Interviewer: The target is the Complex 1 LYR protein domain-containing protein from Chloropicon, and the binder is an antibody Fv.
Target sequence: MASSTQVGHLFRQYMRAAQKFPDVNVREFLKRRGREEFRKHANETDGTKLKKIITEGEKSIAMIERTSLVYGIYAPKHPSVLMK
Starting heavy and light chains: VH: EVQLQESGPSLVKPSQTLSLTCSVTGDSITRDAYSWIRKFPGNKLEYMGYIDKSGSTYYHPSLKSRISITRDTSKNQHYLQLSSVTTEDTATYYCANQPLFYWGEGTLVTVSA VL: DIVLTQSPATLSVTPGDSVSLSCRASQSIDIFLHWYQQKSHESPRLLIKYATFRMSGIPSRFSGSGSGTDFTLSINSVETEDFGMYFCQQGFNLPPTFGGGTKLEIK

A model of the two together, with the target as the first chain:
Amino acid sequence: MASSTQVGHLFRQYMRAAQKFPDVNVREFLKRRGREEFRKHANETDGTKLKKIITEGEKSIAMIERTSLVYGIYAPKHPSVLMK
Amino acid sequence: EVQLQESGPSLVKPSQTLSLTCSVTGDSITRDAYSWIRKFPGNKLEYMGYIDKSGSTYYHPSLKSRISITRDTSKNQHYLQLSSVTTEDTATYYCANQPLFYWGEGTLVTVSA
Amino acid sequence: DIVLTQSPATLSVTPGDSVSLSCRASQSIDIFLHWYQQKSHESPRLLIKYATFRMSGIPSRFSGSGSGTDFTLSINSVETEDFGMYFCQQGFNLPPTFGGGTKLEIK
């Protein structure tokens, strides 16, 4: 069932993965890139294209989770005073 | 500020186990992950492995049969052991945290008969 | 393992010159590339994290660019304290890997 509902669910999964990234600069970059990709495909209705979008999105989530594990060790626990 | 200092023998004979200590000051080692890296003659860097905040380890596949990274949280130290060394293990060994942001001074280990 | 290829191997310049150091990855590593400087008898120092983010305390003449497979460290108006080795490192996949380095030396 490749659908706009699946794309929406995938986008929420992506944003949850990105939000867990410890480095604030990388986190905000990944979130912005994710929003841009979701908007680009928001009106897609072709089932074959939707399957590709979902596949590429799943790869992106896996990449973020893998690199977040490595990078999660790099990030400070307490960002700038403005983030307290 | 976190500071890292490697220590251990500078000369090890082939077939022995190389044992190094990374002493950490300025924070608890349970709050971060720590890595071991070595630099060979000729400036080639090789990542060896890490120990994470929970004490779980990752080892480079080429070293997996010979390497052990452990820690003692009461001494705020972690340890590298590399068994069955050869002259090809001659290198400067570094520990680092975050896990590659801040490096210790490094210690040269020579493997020679 | 992801192979990082640095070029040139040696870069001979006069203080005041502007230079670019290349790092190319054998597969896409997105922005997960870091640049280190290592001077003689010192440990490596992280200059740039995540391709473009300069570390605190690093002079603004250092900048990083690129994503995917092609990355550049730029030094605008090289100073005498900048001579030494420069390494790139990927944090995209385990194991982390390093490039072979570029030696920046005085002409």
């Amino acid at each position: 069932m490749a659908s706009s509902t699946q794309v929406g669910h995938l986008f929420r999964q992506y944003m949850r993965a990105a939000q867990k990234f410890p480095d604030v600069n990388v986190r905000e970059f990944l979130k912005r890139r994710g929003r841009e990709e979701f908007r680009k495909h928001a009106n897609e209705t072709d089932g074959t294209k939707l399957k590709k979008i979902i596949t590429e999105g799943e790869k992106s989530i896996a990449m973020i989770e893998r690199t977040s594990l490595v990078y999660g060790i790099y990030a400070p626990k307490h960002p700038s005073v403005l983030m307290k | 500020e976190v500071q890292l200092q490697e220590s251990g023998p500078s000369l090890v004979k082939p077939s022995q186990t190389l044992s190094l200590t990374c002493s950490v000051t300025g924070d608890s080692i349970t709050r971060d992950a720590y890595s071991w890296i070595r630099k060979f003659p000729g400036n080639k860097l090789e990542y060896m492995g890490y120990i994470d905040k929970s004490g779980s380890t990752y080892y480079h596949p080429s070293l997996k049969s010979r390497i052990s990274i452990t820690r003692d949280t009461s001494k705020n130290q972690h340890y590298l052991q590399l068994s069955s060394v050869t002259t090809e293990d001659t290198a400067t060994y570094y520990c680092a945290n975050q896990p590659l942001f801040y490096w210790g001074e490094g210690t040269l280990v020579t493997v020679s008969a | 393992d992801i192979v990082l290829t640095q070029s040139p191997a040696t870069l001979s310049v006069t203080p005041g010159d502007s230079v670019s150091l290349s790092c190319r990855a054998s597969q896409s590593i997105d922005i997960f590339l870091h640049w280190y400087q290592q001077k003689s008898h010192e440990s490596p120092r992280l200059l740039i994290k995540y391709a473009t983010f300069r570390m605190s305390g690093i002079p603004s003449r250092f900048s990083g660019s690129g994503s995917g497979t092609d990355f550049t460290l730029s030094i605008n108006s090289v100073e005498t304290e900048d001579f030494g080795m420069y390494f790139c490192q990927q944090g995209f996949n385990l194991p982390p890997t390093f490039g072979g380095g570029t030696k920046l030396e005085i002409k």
Every structure and every outcome we discuss is a model's prediction, not a laboratory measurement. Residues are numbered sequentially along each chain. The first step pairs heavy K53→Y, in CDR-H2, with heavy Q98→N, in CDR-H3. What happens?

Designer: With K53→Y/Q98→N, predicted binding is improved by a large margin, so both mutations are carried forward. Heavy K53 has no steady contact with the target, and heavy Q98 only brushes I73. Afterwards heavy Y53 packs against target Y74, A75 and P76, while the side chain of N98 hydrogen-bonds to the backbone of Y71 and packs on that residue. The pose also shifts, bringing heavy Y50, light Q89 and light P96 onto Y71, while light Y50 leaves it. A likely reason is that an aromatic ring suits this loop better than a lysine, but the step doesn't separate the two mutations.

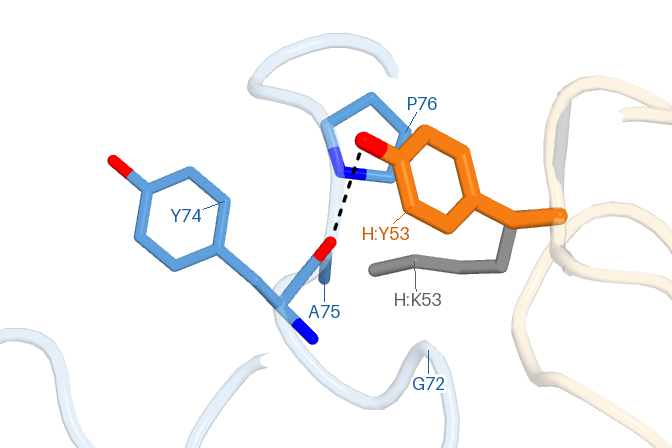
Heavy K53→Y, with the old side chain in gray, the new one in orange and target residues G72, Y74, A75 and P76 in blue. Only one of the repeated predictions is pictured each time, with dashes for its possible hydrogen bonds; a bond that most other predictions lack is treated as absent in the text.

Interviewer: Next come two prolines: heavy P99→V in CDR-H3 and light P96→I in CDR-L3. How does the pair score?

Designer: P99→V/P96→I scores far below the parent, which stays as it was. In the parent, heavy P99 packs on target Y71 and I73, and light P96 packs on Y71. The model finds no dependable placement for the variant, so its new contacts can't be read. Valine and isoleucine are hydrophobic too, so lost greasiness is a poor explanation; proline's rigidity may be what matters, at one position or both.

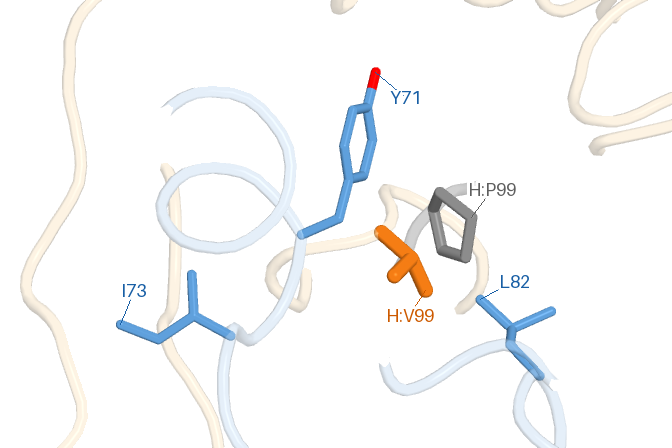
Heavy P99→V beside target residues Y71, I73 and L82.

Interviewer: Then heavy R31→S in CDR-H1 goes together with heavy N98→Q in CDR-H3. What is the outcome?

Designer: R31→S/N98→Q is strongly disfavored by the calculation, and the parent is kept. Position 31 matters little by contact: the arginine grazes target S80, the serine K77. At 98, glutamine loses both the hydrogen bond to the Y71 backbone and the packing on Y71, and rests on Y74 instead. The pose shifts, heavy Y50 leaves Y71, and light F92 loses R66 and T67. Glutamine has the same amide as asparagine on a longer chain, so length is the probable problem.

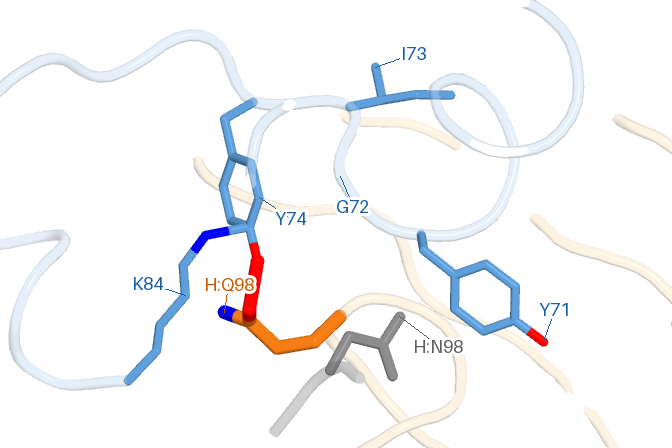
Heavy N98→Q near target residues Y71, G72, I73, Y74 and K84.

Interviewer: Now the light chain: Y50→T in CDR-L2 with Q89→K in CDR-L3. Does the complex tolerate that?

Designer: Y50→T/Q89→K is predicted to destabilize the complex severely, so neither mutation is kept. Light Y50 packs on target F21, D23 and V26, and light Q89 hydrogen-bonds to Y71. The variant has no reliable pose to compare. Threonine is too small to replace a tyrosine ring's packing, and lysine puts a charge where a neutral amide was; either could contribute.

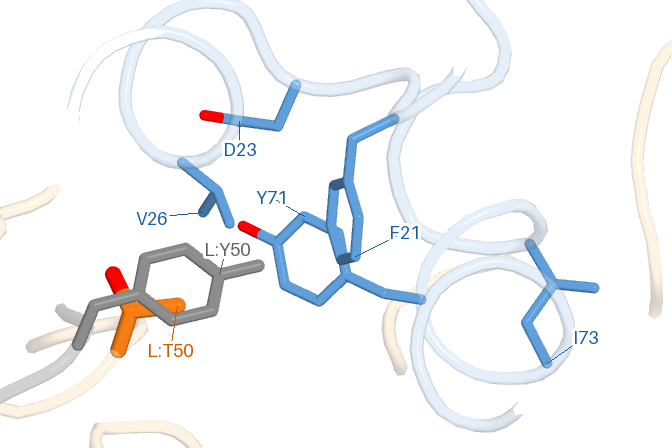
Light Y50→T with target residues F21, D23, V26, Y71 and I73.

Interviewer: Heavy Y50→K, in CDR-H2, is tried with light G91→Q, in CDR-L3. Where does that land?

Designer: Y50→K/G91→Q is a much poorer predicted binder than the parent, which remains in place. Heavy Y50 packs on target Y71 and G72, whereas light G91 only skims V70 and Y71. Again the model offers no trustworthy pose. Lysine gives up the aromatic ring and glutamine adds bulk where there was no side chain, so both are plausible causes.

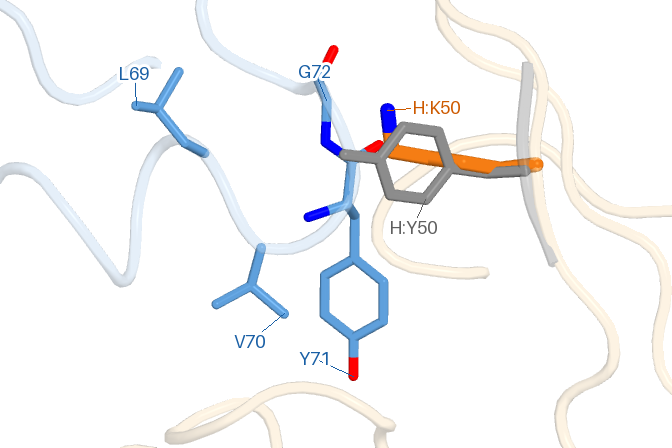
Heavy Y50→K laid onto the earlier design's pose, with target residues L69, V70, Y71 and G72.

Interviewer: A single mutation follows, light F92→Y in CDR-L3. What does one hydroxyl do?

Designer: F92→Y scores clearly above the parent and becomes the new one. Light F92 already packs on target M63, R66 and T67, and its backbone hydrogen-bonds to R66. Tyrosine keeps all of that and adds a side-chain hydrogen bond to R66. The only listed loss is heavy Y53's packing on A75. With nothing else changed, the gain belongs to this mutation, and the added polar contact is its likely source.

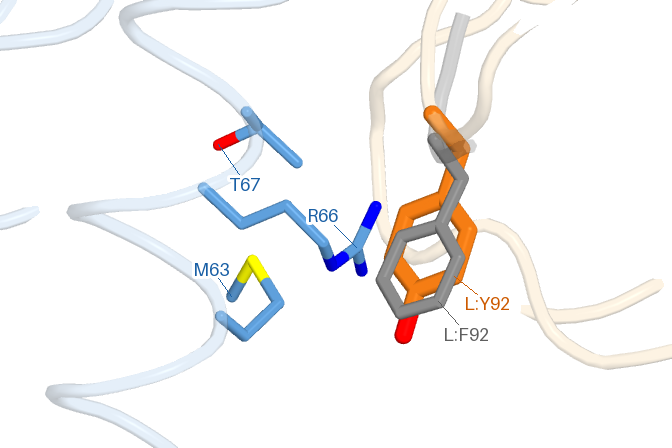
Light F92→Y against target residues M63, R66 and T67.

Interviewer: Its neighbors are next: light N93→Y with light L94→N, both in CDR-L3. How do they fare?

Designer: For N93→Y/L94→N, predicted binding is greatly reduced, and the parent stands. Light N93 hydrogen-bonds to target R66, while light L94 packs on V70. The variant's pose is too uncertain to interpret. Asparagine at 94 is polar where a hydrophobic side chain met a valine, and tyrosine at 93 is far larger than asparagine, but the step can't rank the two effects.

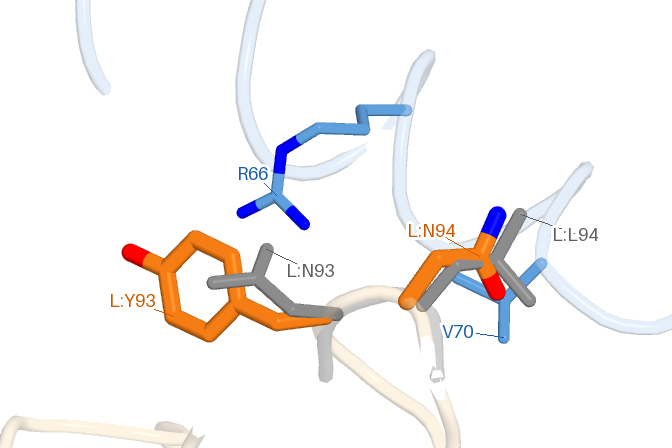
Light N93→Y and L94→N laid onto the earlier design's pose, with target residues R66 and V70.

Interviewer: Back to CDR-H3 with heavy N98→M, joined by light P96→V in CDR-L3. What does the model say?

Designer: N98→M/P96→V falls far below the parent, so both are dropped. In the parent, heavy N98 binds the Y71 backbone through its side chain and packs on Y71, and light P96 packs on the same tyrosine. No confident arrangement emerges for the variant. Methionine cannot replace asparagine's side-chain hydrogen bond, which probably hurts, though the lost proline may share the blame.

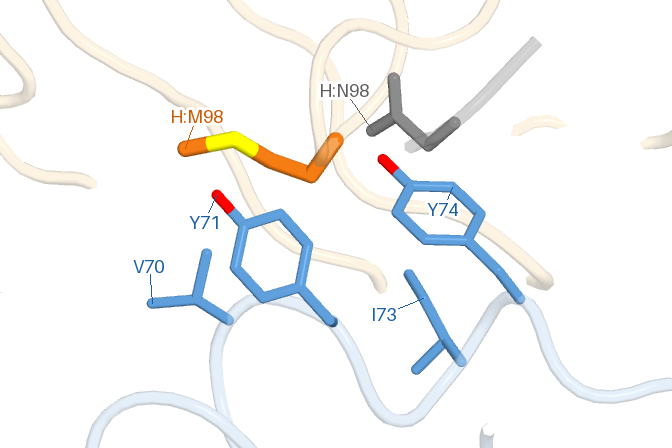
Heavy N98→M with target residues V70, Y71, I73 and Y74.

Interviewer: Heavy Y50→F, in CDR-H2, comes with light D30→F, in CDR-L1. Is the extra hydrophobic surface useful?

Designer: Y50→F/D30→F is heavily disfavored by the calculation, and the parent carries on. Light D30 forms a salt bridge with target R33; phenylalanine replaces it with packing on F29, L30, R33 and M63. Heavy F50 moves from Y71 and G72 to I73. Elsewhere, heavy Y53 leaves Y74, N98 loses its hydrogen bond to the Y71 backbone, and P99 leaves I73. The missing negative charge beside an arginine is a reasonable suspect, though heavy Y50→F may contribute.

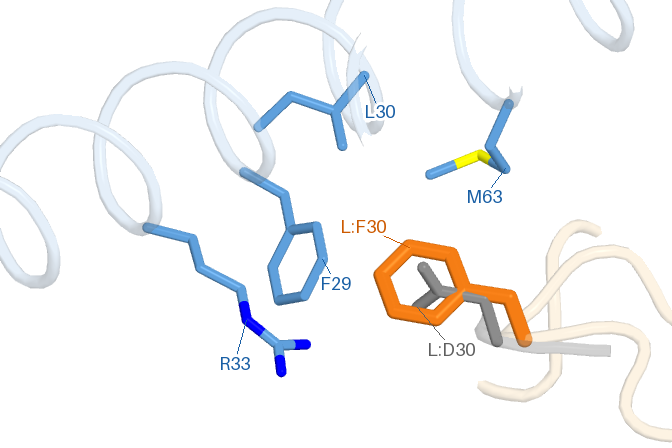
Light D30→F among target residues F29, L30, R33 and M63.

Interviewer: Heavy N98→K is tried alone. What does a lysine do at that CDR-H3 position?

Designer: N98→K makes a far poorer predicted binder, and here the cause is isolated. Asparagine's hydrogen bond to the Y71 backbone and its packing on Y71 both disappear, leaving lysine with only a glancing touch of that residue. The pose shifts too: heavy Y50 leaves Y71, heavy D52 leaves G72, and light K49 loses a hydrogen bond to N25. A long, charged side chain seems unable to stand in for the compact amide. The parent is unchanged.

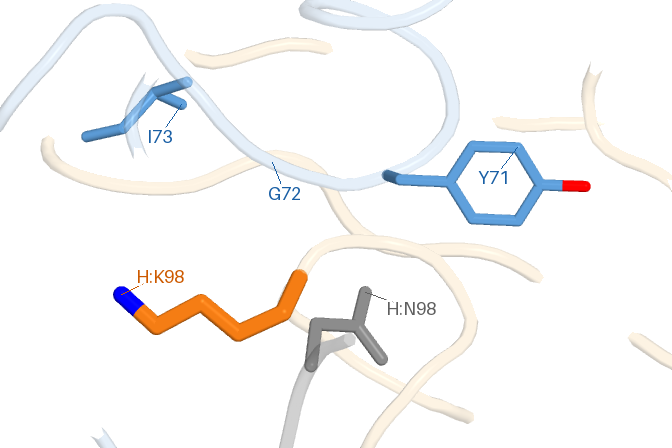
Heavy N98→K near target residues Y71, G72 and I73.

Interviewer: Light K49→L, in the framework, is paired with light P96→T, in CDR-L3. And the result?

Designer: K49→L/P96→T is predicted to destabilize the complex badly, so the parent is retained. Light K49 packs on target D23, forms a salt bridge with it and hydrogen-bonds to N25; light P96 packs on Y71. The variant yields no pose firm enough to read. Leucine has no charge to offer D23, a probable cost, but the proline changes as well.

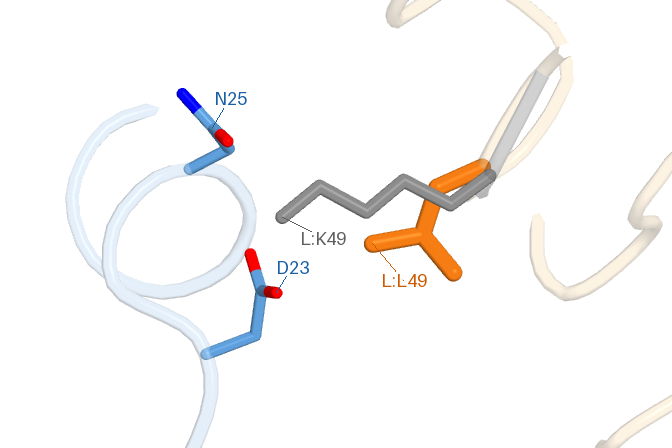
Light K49→L laid onto the earlier design's pose, with target residues D23 and N25.

Interviewer: Then light K49→R, which keeps the charge, is tested with light N93→D in CDR-L3. Does that hold up?

Designer: K49→R/N93→D still scores far below the parent, and neither mutation is adopted. Arginine keeps the packing and salt bridge with target D23 but loses the hydrogen bond to N25. Light D93 loses the hydrogen bond to R66 and merely grazes R66 and V70, while heavy D52 leaves G72. Those losses point the same way as the score, yet they don't fully explain so large a drop, especially with both charge pairings looking reasonable on paper.

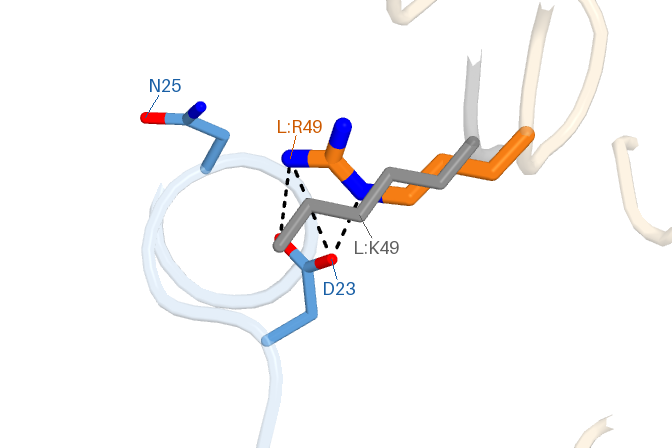
Light K49→R beside target residues D23 and N25.

Interviewer: Heavy Y53→W, in CDR-H2, is combined with light L94→M, in CDR-L3. What changes?

Designer: With Y53→W/L94→M, predicted binding is sharply reduced, and the parent keeps its place. Light M94 still packs on target V70, as leucine does. Heavy W53 trades Y74 for G72 and I73, and the pose shifts: heavy Y50 loses Y71 and G72, and D52 loses G72, while D32 gains Y74. Tryptophan's greater bulk may crowd its neighbors, although the pairing leaves that unproven.

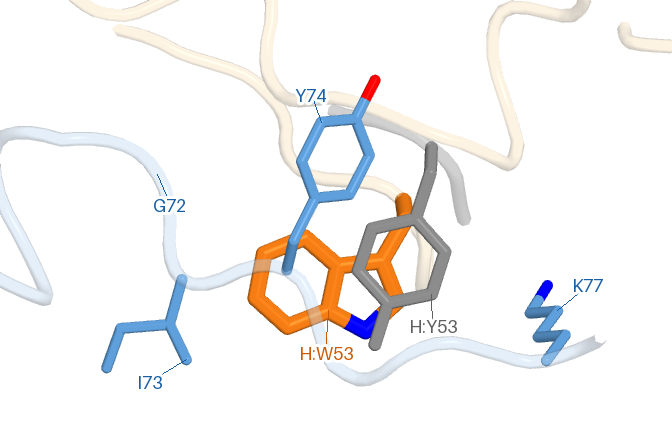
Heavy Y53→W with target residues G72, I73, Y74 and K77.

Interviewer: Heavy P99→L, in CDR-H3, now joins light L94→T, in CDR-L3. Where do they end up?

Designer: P99→L/L94→T is another much poorer predicted binder, so the parent remains. Heavy P99 packs on target Y71 and I73, and light L94 on V70. No dependable pose is available for the pair. Leucine is hydrophobic but lacks proline's rigidity, and threonine is smaller and more polar than leucine; either change could weaken the fit.

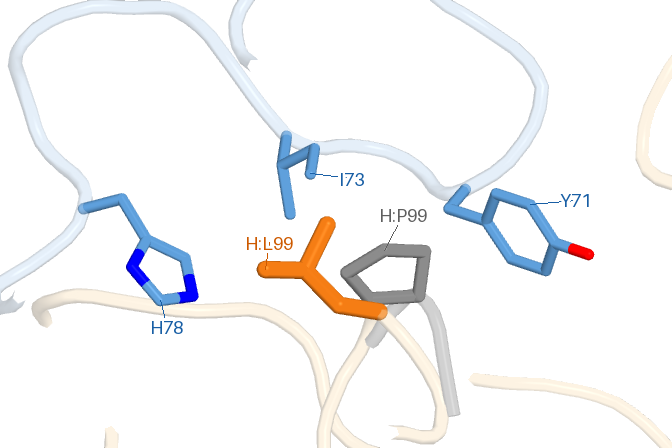
Heavy P99→L laid onto the earlier design's pose, with target residues Y71, I73 and H78.

Interviewer: Two CDR-H2 and CDR-L2 positions change next: heavy Y50→H and light T52→F. How does the calculation judge them?

Designer: Y50→H/T52→F is favored by the calculation, a clear gain, and both mutations enter the parent. Heavy H50 keeps its packing on target Y71 but gives up G72, which heavy A33 now contacts. Light T52 has no steady partner, whereas F52 packs on F29. That new contact between aromatic rings is the likeliest benefit, though the histidine's share is unknown.

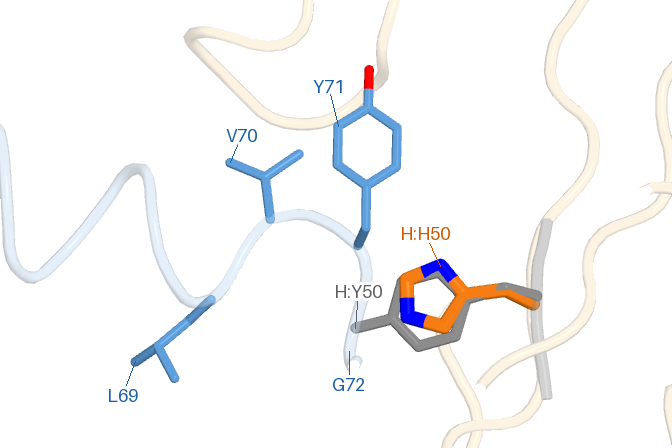
Heavy Y50→H with target residues L69, V70, Y71 and G72.

Interviewer: Light F52→L, in CDR-L2, is then tried with light L94→N, in CDR-L3. What follows?

Designer: F52→L/L94→N scores far below the parent, and both are discarded. Light L52 still packs on target F29, but light N94 only grazes V70, where leucine packs. Swapping a hydrophobic side chain for a polar one at 94 is the more visible loss, though leucine at 52 also lacks an aromatic ring.

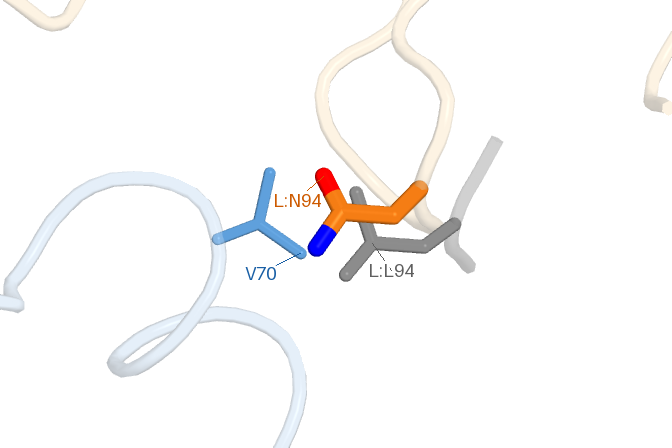
Light L94→N at target residue V70.

Interviewer: Finally, light H34→I in CDR-L1 and light Y92→V in CDR-L3. What is the verdict?

Designer: H34→I/Y92→V is predicted to destabilize the complex strongly, so the parent stands. Light V92 keeps its packing on target M63 and its backbone hydrogen bond to R66, but loses the side-chain hydrogen bond and the packing on R66 and T67. Light H34 only grazes Y71, and isoleucine has no steady contact. Heavy Y53 swaps I73 for A75, and light K49 and Y50 no longer pack on D23; new packing by light F32 on I64 and F53 on V26 doesn't compensate. Valine's small, nonpolar side chain is the likely weakness.

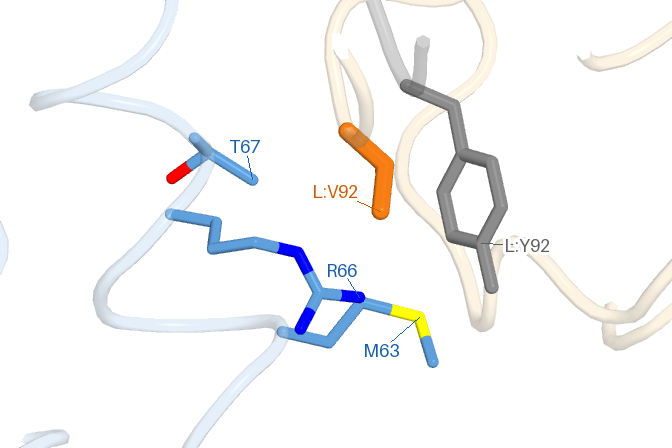
Light Y92→V with target residues M63, R66 and T67.

Interviewer: Which design finishes best, and how does it differ from the start?

Designer: The best is the parent from the Y50→H/T52→F step. It carries heavy Y50→H, K53→Y and Q98→N with light T52→F and F92→Y, and its predicted binding is far better than the starting design's.
Final heavy and light chains: VH: EVQLQESGPSLVKPSQTLSLTCSVTGDSITRDAYSWIRKFPGNKLEYMGHIDYSGSTYYHPSLKSRISITRDTSKNQHYLQLSSVTTEDTATYYCANNPLFYWGEGTLVTVSA VL: DIVLTQSPATLSVTPGDSVSLSCRASQSIDIFLHWYQQKSHESPRLLIKYAFFRMSGIPSRFSGSGSGTDFTLSINSVETEDFGMYFCQQGYNLPPTFGGGTKLEIK

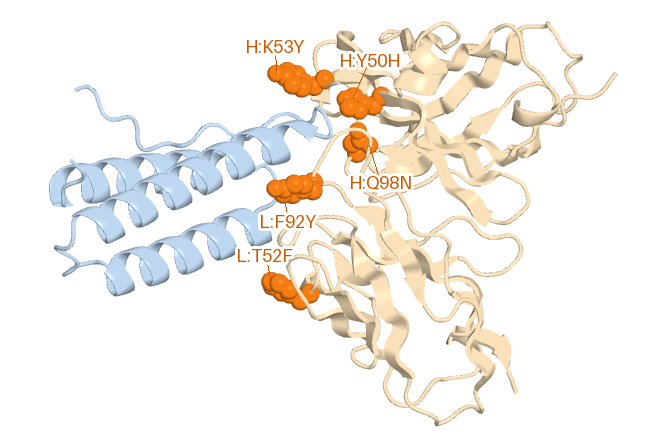
The whole final complex, with the target in pale blue, the binder in pale orange and the side chains that differ from the start as orange spheres.

Interviewer: What does this target want from a binder?

Designer: The predictions favor a heavy chain built around the target's Y71 to Y74 loop. Position 98 wants a compact amide: asparagine holds the Y71 backbone, and glutamine, methionine and lysine all score far lower, with lysine tested alone. Tyrosine suits 53 better than the tryptophan tried, and histidine at 50 belongs to the best design, while lysine and phenylalanine there sit in disfavored pairs. Keep the prolines at heavy 99 and light 96, since every replacement tried accompanies a large drop.

On the light chain, position 92 wants an aromatic ring with a hydroxyl, to pack on M63 and T67 and hydrogen-bond to R66; tyrosine's edge over phenylalanine is isolated. The predictions also favor an acid at 30 for R33, lysine at 49 for D23 and N25, tyrosine at 50 for F21 and V26, phenylalanine at 52 for F29, asparagine at 93 for R66 and leucine at 94 for V70. These rest on paired mutations, so each is a sensible default, not a proven rule. What to avoid is losing charge beside R33 or D23, putting polar groups against V70, and assuming that a similar residue will do: arginine for lysine and methionine for leucine both appear in steps that score far worse, even though their main contacts survive.